# Side-chain replacements in a minibinder against a bacterial polyketide cyclase

A protein surface that mixes hydrophobic side chains with charged ones poses two problems at once. Its nonpolar groups must be covered closely enough to exclude water, while its charges must keep their water or find a partner. The target here, a bacterial polyketide cyclase, presented such a site, rich in leucine and arginine, to a helical minibinder of 74 residues. All structures and binding changes described here were predicted by computation, and none was observed experimentally.

Target sequence: MHFNLTIPIRRTPEEVFAFLRDKHAFPRQRGSPVLELEKITPGAVGIGTRFREVVRMLPLVRGEIFSRVTRFEPYRCLQEEFWGAGMSGWLTYTFNPHEGGTLLVQDQIIEVDGLLKLLMPLMRAVLVRRLRGRLIEIHNLLEDGWPVTV

Starting binder: MSENLTEEEREFIEFIREISAEALADAERLSEEELEMHTFLLDATDEEFIAFLESIKKGIPIEEFIAKVKAARQ

The two are predicted to dock like this:
């Protein structure tokens, strides 16, 4: 499955990049499906940095997902591969200057395996809602003035 | 019948109904398979949802489950 979603954000590409680079440091909003998010690789975020997150996949289903940074082009591109909980794929963020702010592009490839294939048509609808919700959460935190370290 | 559902089962059923309603509001983006599935899930009774959950636990694909329910309704 391939998803391409965009959202304009009234913050600079540098600020939006810094926010997403440091995702492990920001609070989870109420109702977020992300229950835990941890940077497991010590040091500064860069190529090879690994994260662990626990997500509520469905109301009764939690999954553990790992990711690794595969592209790290400051202020332009951040890409991760991910795997776990019967899913795998790539997530690419692109940060395009747009009218004094940023057009954030979220390009995601998700492959589902095993028992999740039994839910495949339903899983597309679930994932669309999740990915849109994530972009809205990012937008709201950044436009509410959440501090970042560029 | 709904009185026999756990709070977690009610939450799951409501979530799936919301997902299907949202998908149907943008039906032009749906394949015929997706349209049929979301229409079924939105109209499914609590009993049919519980049977759906049990069928998934048994490894039955959603399209096969839907076909069985439609055949039983004849």
């Amino acid at each position: 499955m391939h998803f391409n979603l965009t959202i304009p954000i009234r913050r600079t590409p540098e600020e939006v990049f810094a926010f997403l680079r440091d995702k492990h440091a920001f609070p989870r909003q109420r109702g977020s499906p992300v229950l835990e998010l941890e940077k497991i690789t010590p040091g500064a975020v860069g190529i090879g940095t690994r994260f662990r997150e626990v997500v509520r996949m469905l109301p009764l289903v939690r999954g553990e997902i790992f990711s690794r940074v595969t592209r790290f082009e400051p202020y332009r591109c951040l890409q991760e591969e991910f795997w776990g909980a019967g899913m795998s794929g790539w997530l690419t963020y692109t940060f395009n200057p747009h009218e004094g702010g940023t057009l954030l592009v979220q390009d995601q490839i998700i492959e589902v395996d095993g028992l999740l294939k039994l839910l495949m048509p339903l899983m597309r609808a679930v994932l669309v809602r999740r990915l849109r919700g994530r972009l809205i959460e990012i937008h709201n935190l950044l436009e509410d003035g959440w501090p970042v370290t560029v | 019948m709904s009185e026999n559902l756990t709070e977690e089962e009610r939450e799951f059923i409501e979530f799936i109904r919301e997902i299907s309603a949202e998908a149907l509001a943008d039906a032009e983006r749906l394949s015929e398979e997706e349209l049929e599935m979301h229409t079924f899930l939105l109209d499914a009774t609590d009993e049919e949802f519980i049977a759906f959950l049990e069928s998934i636990k048994k490894g039955i694909p959603i399209e096969e489950f839907i076909a069985k329910v439609k055949a039983a309704r004849q």

In the starting model, the binder's first helix ran along the site. Its E8, F12 and F15 covered the target's L58–P59–L60 segment, its I16 and I19 met the target helix carrying L122, A125 and V126, and its E18 and E22 formed salt bridges with target R129. Farther along the binder, M37 lay against target P121 and L122, F52 and I56 against L119, and P61 and I62 at L118.

Each candidate was made from, and compared with, the best design up to that point, called the parent. All replacements were in the binder.

## E11Y+F12V

Given E11Y+F12V, predicted binding to the target dropped sharply. In the parent, E11 only grazed target P59, whereas F12 rested on L58, P59 and L60. The candidate could not be placed reliably on the target. Valine has much less reach than phenylalanine and favors helices less, so it may have left this segment uncovered, although the tyrosine at position 11 could also have been responsible.

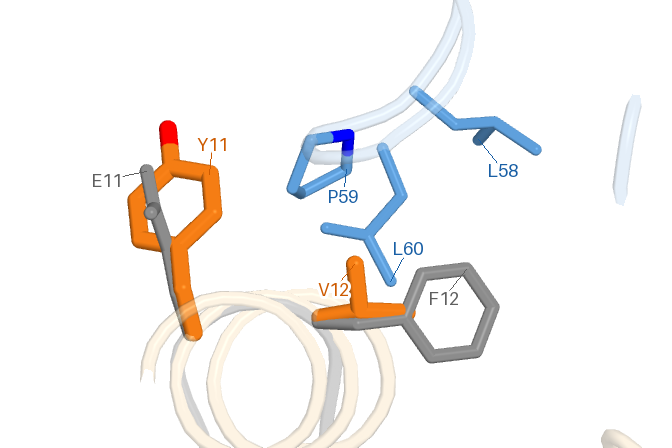
E11Y+F12V is laid onto the parent's pose near target L58, P59 and L60, with old side chains in gray, new ones in orange and target residues in blue. Throughout, dashed lines are the polar contacts of just the one model drawn; the description keeps to bonds found in a majority of the models.

## F12Y+E22Q

With F12Y+E22Q, the model suggested, the binder might well bind far less avidly. No dependable binding mode emerged. Tyrosine added a hydroxyl group to the ring that had covered target L58, P59 and L60, and glutamine removed the charge that had paired with target R129. Burying a hydroxyl and giving up a salt bridge can both be costly, and this pair did not distinguish between them.

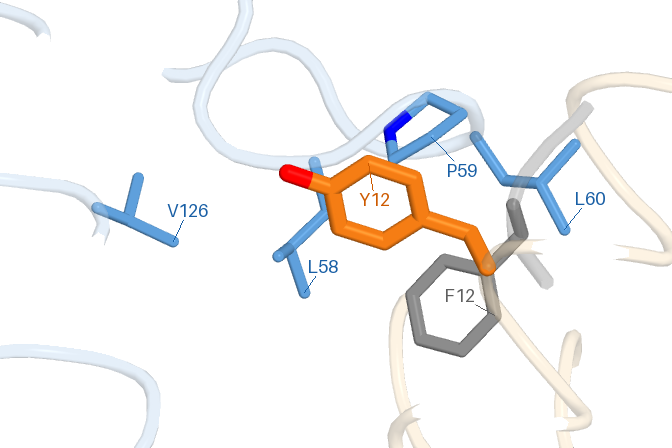
F12Y is shown with target L58, P59, L60 and V126.

## G59Q+P61L

G59Q+P61L made predicted binding much weaker. Both positions lay in a binder loop beside target L118, which G59 brushed and P61 packed against. The candidate's position on the target was uncertain. Glycine permits unusual backbone angles and proline restricts them, so replacing both may have reshaped the loop just ahead of I62, whose backbone was hydrogen-bonded to that of target L118.

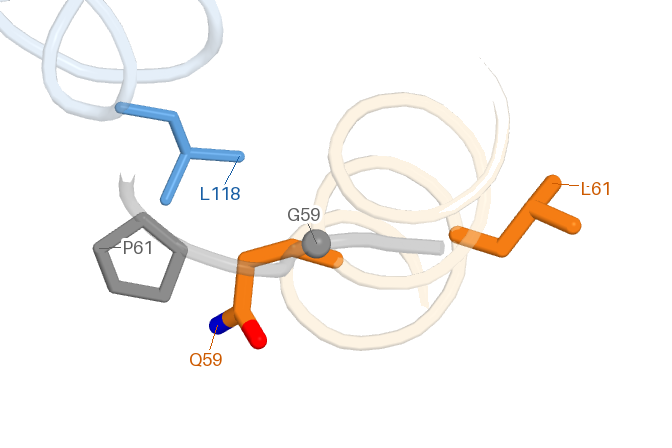
G59Q+P61L is shown beside target L118.

## I16M

Relative to the parent, I16M weakened the computed interaction. Methionine kept the isoleucine's contact with target L122 and also reached V126. However, binder F15 lost its own contact with V126, and at target L118 both the packing of binder P61 and the hydrogen bond from binder I62 disappeared. The longer side chain seemed to gain its contact at the expense of the fit elsewhere.

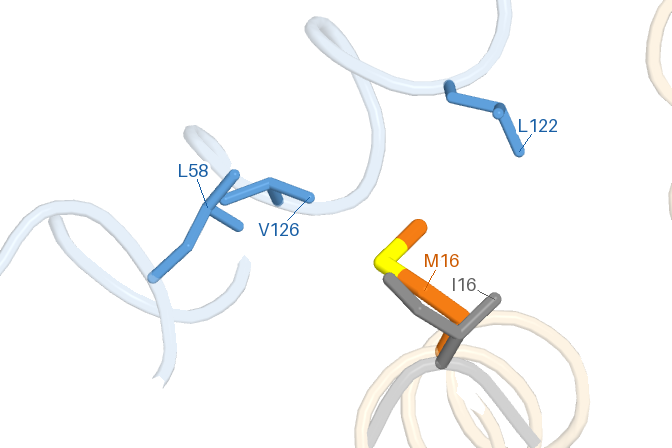
I16M is shown with target L58, L122 and V126.

## E18W

The binder bearing E18W fell far short of the parent in predicted binding. The glutamate had formed a salt bridge with target R129, and with tryptophan in its place no convincing complex was found. An indole ring can stack against arginine, but it cannot balance the charge. This single replacement suggested that position 18 needed its carboxylate, had no room for a large ring, or both.

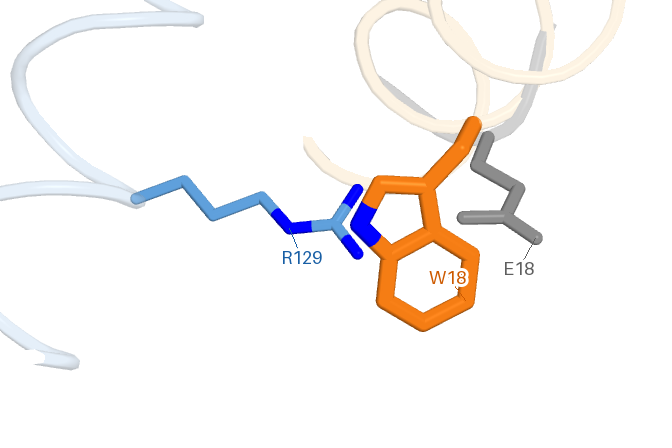
E18W is laid onto the parent's pose beside target R129.

## E11N+I19L

Computed binding fell steeply with E11N+I19L. Binder E11 had been marginal to the interface, near target P59, while I19 had been seated against A125, V126 and R129. The candidate had no well-defined pose. Leucine matches isoleucine in size but branches farther from the backbone, which may have spoiled a close fit. Asparagine, a comparatively poor helix former, was an equally possible cause.

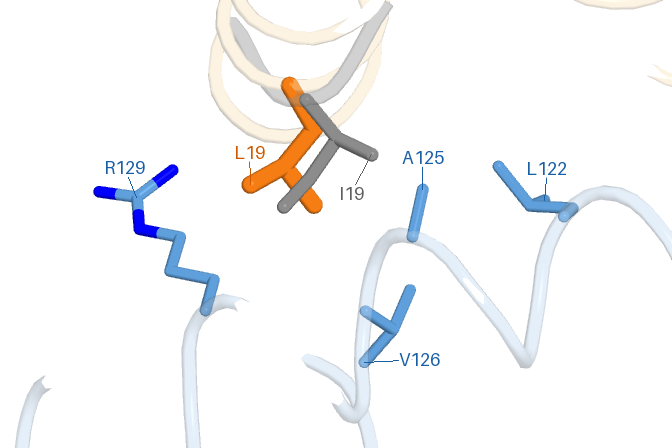
I19L is laid onto the parent's pose among target L122, A125, V126 and R129.

## E33L+G59L

With E33L+G59L, the binder was expected to hold the target far less avidly. Binder E33 had only skimmed target P121, and G59 had only skimmed L118. Leucines might in principle have extended the hydrophobic contact, but the model could not settle on a complex. The old contacts explained little, although a second loss involving G59 was consistent with the loop needing glycine.

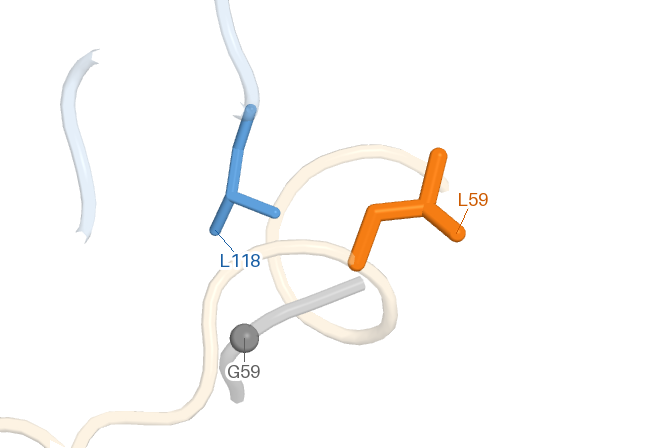
G59L is laid onto the parent's pose next to target L118.

## E34Y

E34Y made binding much weaker in the prediction. The glutamate, in the binder's second helix, had made only glancing contact with target P121 and R124, yet the candidate lacked a credible pose. Such light contact did not account for so large an effect. The ring may have crowded the interface, or the negative charge may have been useful near the arginine.

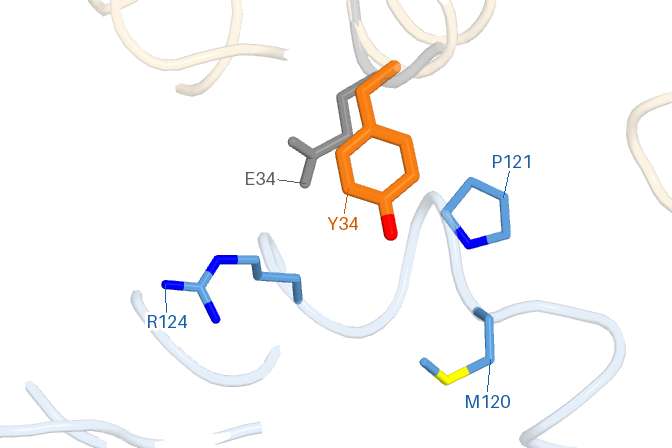
E34Y is shown with target M120, P121 and R124.

## I19V

Compared with the parent, I19V strengthened the predicted interaction. Valine still packed against target A125 and V126 but, in this model, no longer against R129. It retains isoleucine's branch at the β-carbon and is one carbon smaller, so it may have let the two helices sit together more comfortably. This candidate became the parent.

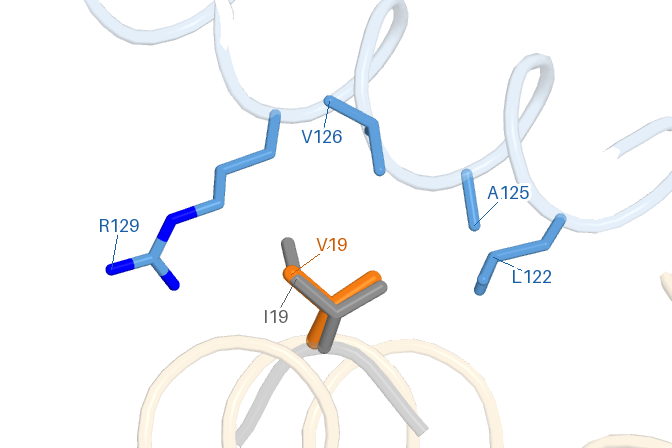
I19V is shown with target L122, A125, V126 and R129.

## F15E+H38F

The binder bearing F15E+H38F outperformed the parent in computed binding. Position 15 gave up its packing on target L58, P59 and V126 and formed a salt bridge with R130. At position 38, where histidine had scarcely reached target L122 and A125, phenylalanine packed against A125.

The binder also shifted on the target. Its E8 exchanged packing on target L60 for a hydrogen bond to that residue's backbone, contact with P59 and a salt bridge with R62. An unfavorable approach of binder R29 to target R132 disappeared, as did the backbone hydrogen bond between binder I62 and target L118. The gain may have come from better charge pairing, better nonpolar packing or both, and could not be assigned to either replacement alone. Both were carried forward.

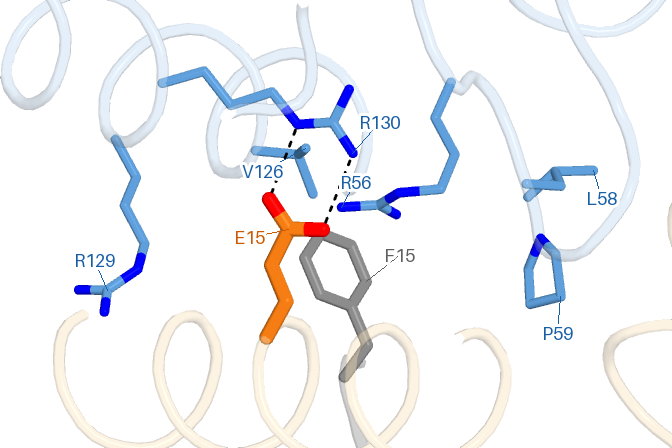
F15E is shown with target R56, L58, P59, V126, R129 and R130.

## E18D+E22D

Predicted binding rose with E18D+E22D. Both aspartates kept the salt bridges that the glutamates had made with target R129, and position 18 continued to pack against it. The contacts therefore offered no clear explanation. Aspartate carries the same charge on a shorter, less flexible side chain, so pairing may have cost less conformational freedom. This candidate became the parent, retaining I19V and F15E+H38F.

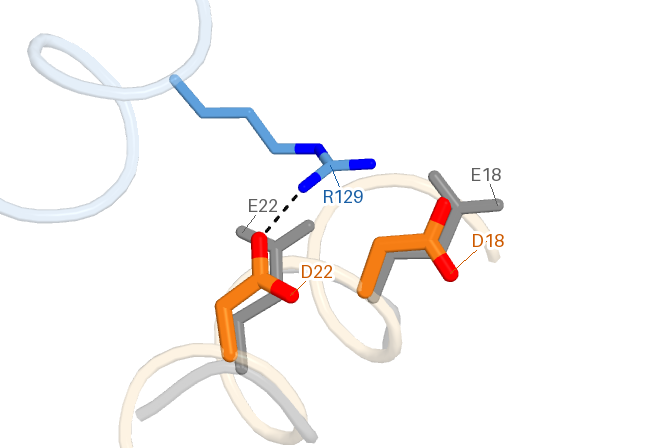
E18D+E22D is shown beside target R129.

## E32D+L53F

With E32D+L53F, the binder was predicted to bind much less avidly. Position 32 had no lasting contact with the target before or after. In the binder's third helix, L53 had packed on target L58 and P59, but phenylalanine met only P59. The flat ring may have fitted less well than leucine, though an indirect effect of aspartate on the second helix could not be excluded.

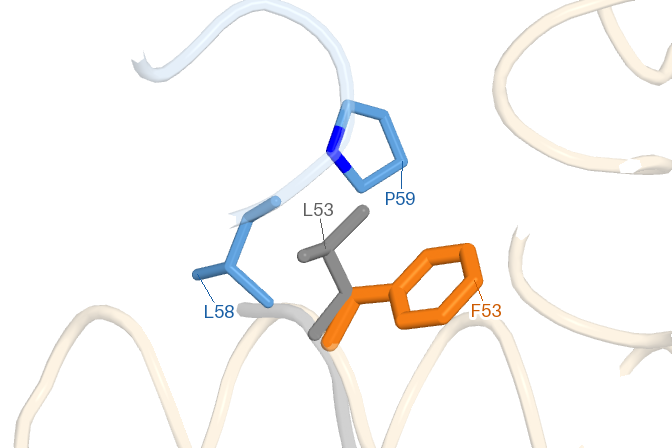
L53F is shown with target L58 and P59.

## V19L+P61L

V19L+P61L greatly weakened the modelled binding. In this parent, V19 lay against target A125, V126 and R129, while P61 only brushed L118. No trustworthy pose was obtained for the candidate. Each of these leucines had appeared in an earlier unfavorable pair, which cast suspicion on both, but neither had been tested alone.

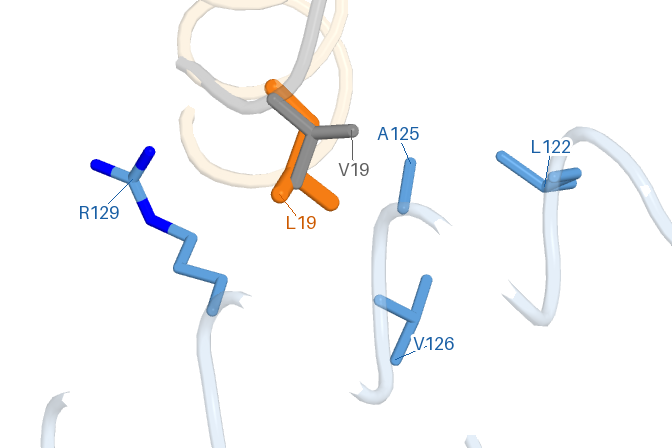
V19L is shown with target L122, A125, V126 and R129.

## I62P

Relative to the parent, I62P made the predicted interaction far weaker. Isoleucine, at the start of the binder's fourth helix, had packed on target L122, whereas proline lay against L119. Binder L53 and I56 also lost contact with target L58. Proline's short, constrained ring probably altered this corner of the binder enough to disturb packing on both sides of the site.

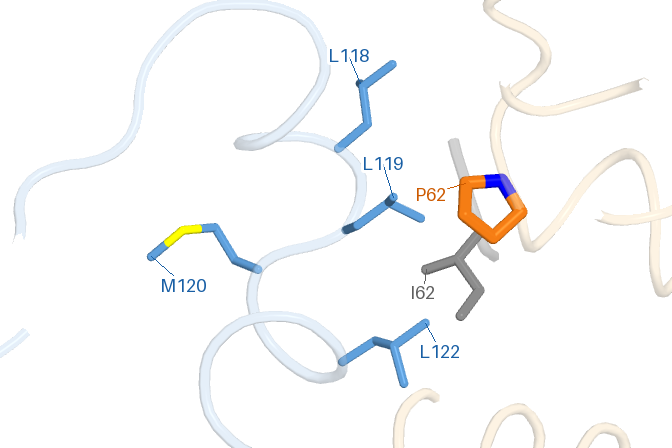
I62P is shown with target L118, L119, M120 and L122.

## E15Y

The binder bearing E15Y was computed to underperform the parent by a wide margin. Tyrosine packed on target P59 and V126, much as the original phenylalanine had, but the salt bridge with R130 was gone. The binder shifted, and its E8 returned to packing on target L60, losing the backbone hydrogen bond and its contacts with R56 and P59. New contacts from binder F38 to target L122 and from binder I62 to target P121 did not compensate. Because only position 15 changed, this result supported the inference that glutamate there helped to set the more favorable pose.

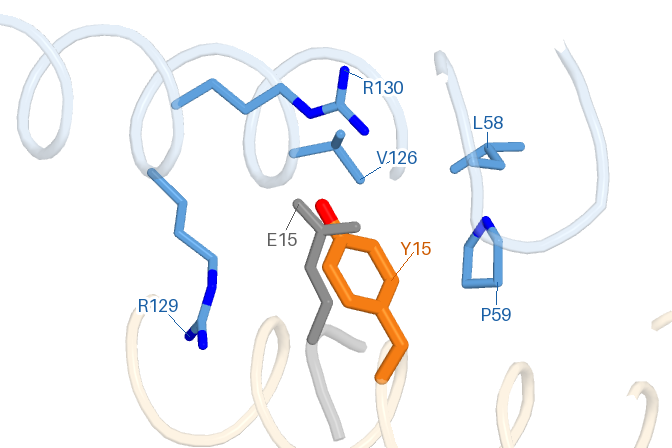
E15Y is shown with target L58, P59, V126, R129 and R130.

## E34R+L53M

Given E34R+L53M, predicted binding declined. Arginine packed on target P121 as the glutamate had, although it reversed the charge facing an arginine-rich target. Methionine kept contact with target P59 but lost L58, just as phenylalanine had at this position. The repetition suggested that leucine's shape mattered, without separating its effect from that of the charge reversal.

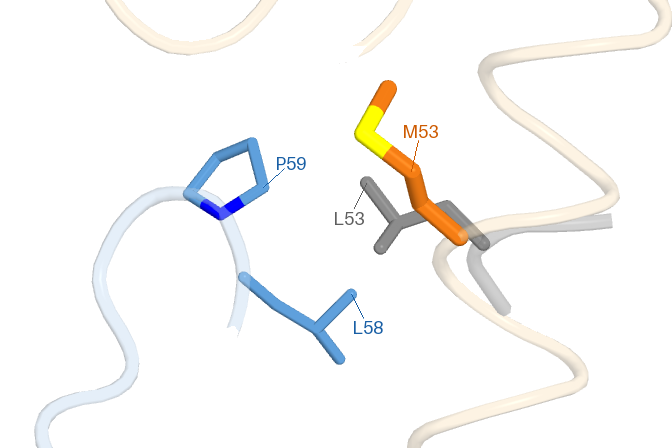
L53M is shown with target L58 and P59.

## The resulting design

The best design was the candidate from the E18D+E22D step, which differed from the start by F15E+E18D+I19V+E22D+H38F. Its predicted binding was far better than that of the starting binder, and its interface was modelled with confidence.

Final binder: MSENLTEEEREFIEEIRDVSADALADAERLSEEELEMFTFLLDATDEEFIAFLESIKKGIPIEEFIAKVKAARQ

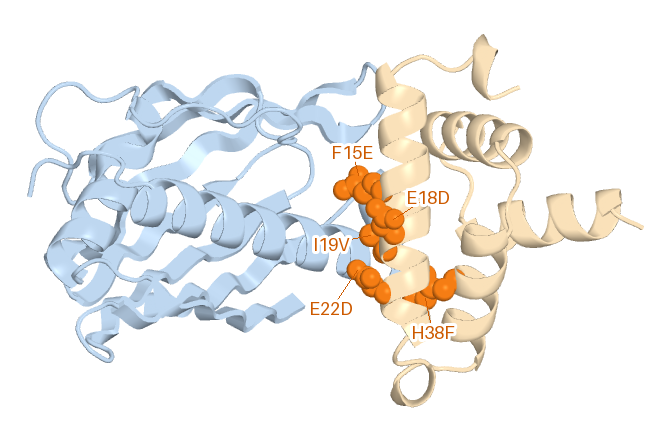
The whole final complex is shown with the target in pale blue, the binder in pale orange and the side chains that differ from the start as orange spheres.

## What the predictions favored at this site

The predictions favored a first helix that matched the target's arginines with acidic side chains. In the final model, binder E8 paired with target R62, E11 with R56, E15 with R130, and D18 and D22 with R129. Glutamate was preferred to tyrosine at position 15, and aspartates at 18 and 22, tested together, were preferred to glutamates.

Between these charges, the models favored closely fitting hydrophobic residues. Binder F12 and L53 covered target L58 and P59, and I56 spanned L58 and L119. Binder I16, M37, L41, F52 and I62 gathered around target L122, while the small, branched V19 and the aromatic F38 met target A125.

The predictions argued against large rings at positions 18 and 34, methionine at 16 and proline at 62. Evidence from paired replacements also advised caution in changing F12, L53 or the loop residues G59 and P61, and in placing leucine at 19. Overall, predicted binding benefited from paired charges and well-fitted nonpolar side chains, and added bulk alone was no assurance of improvement.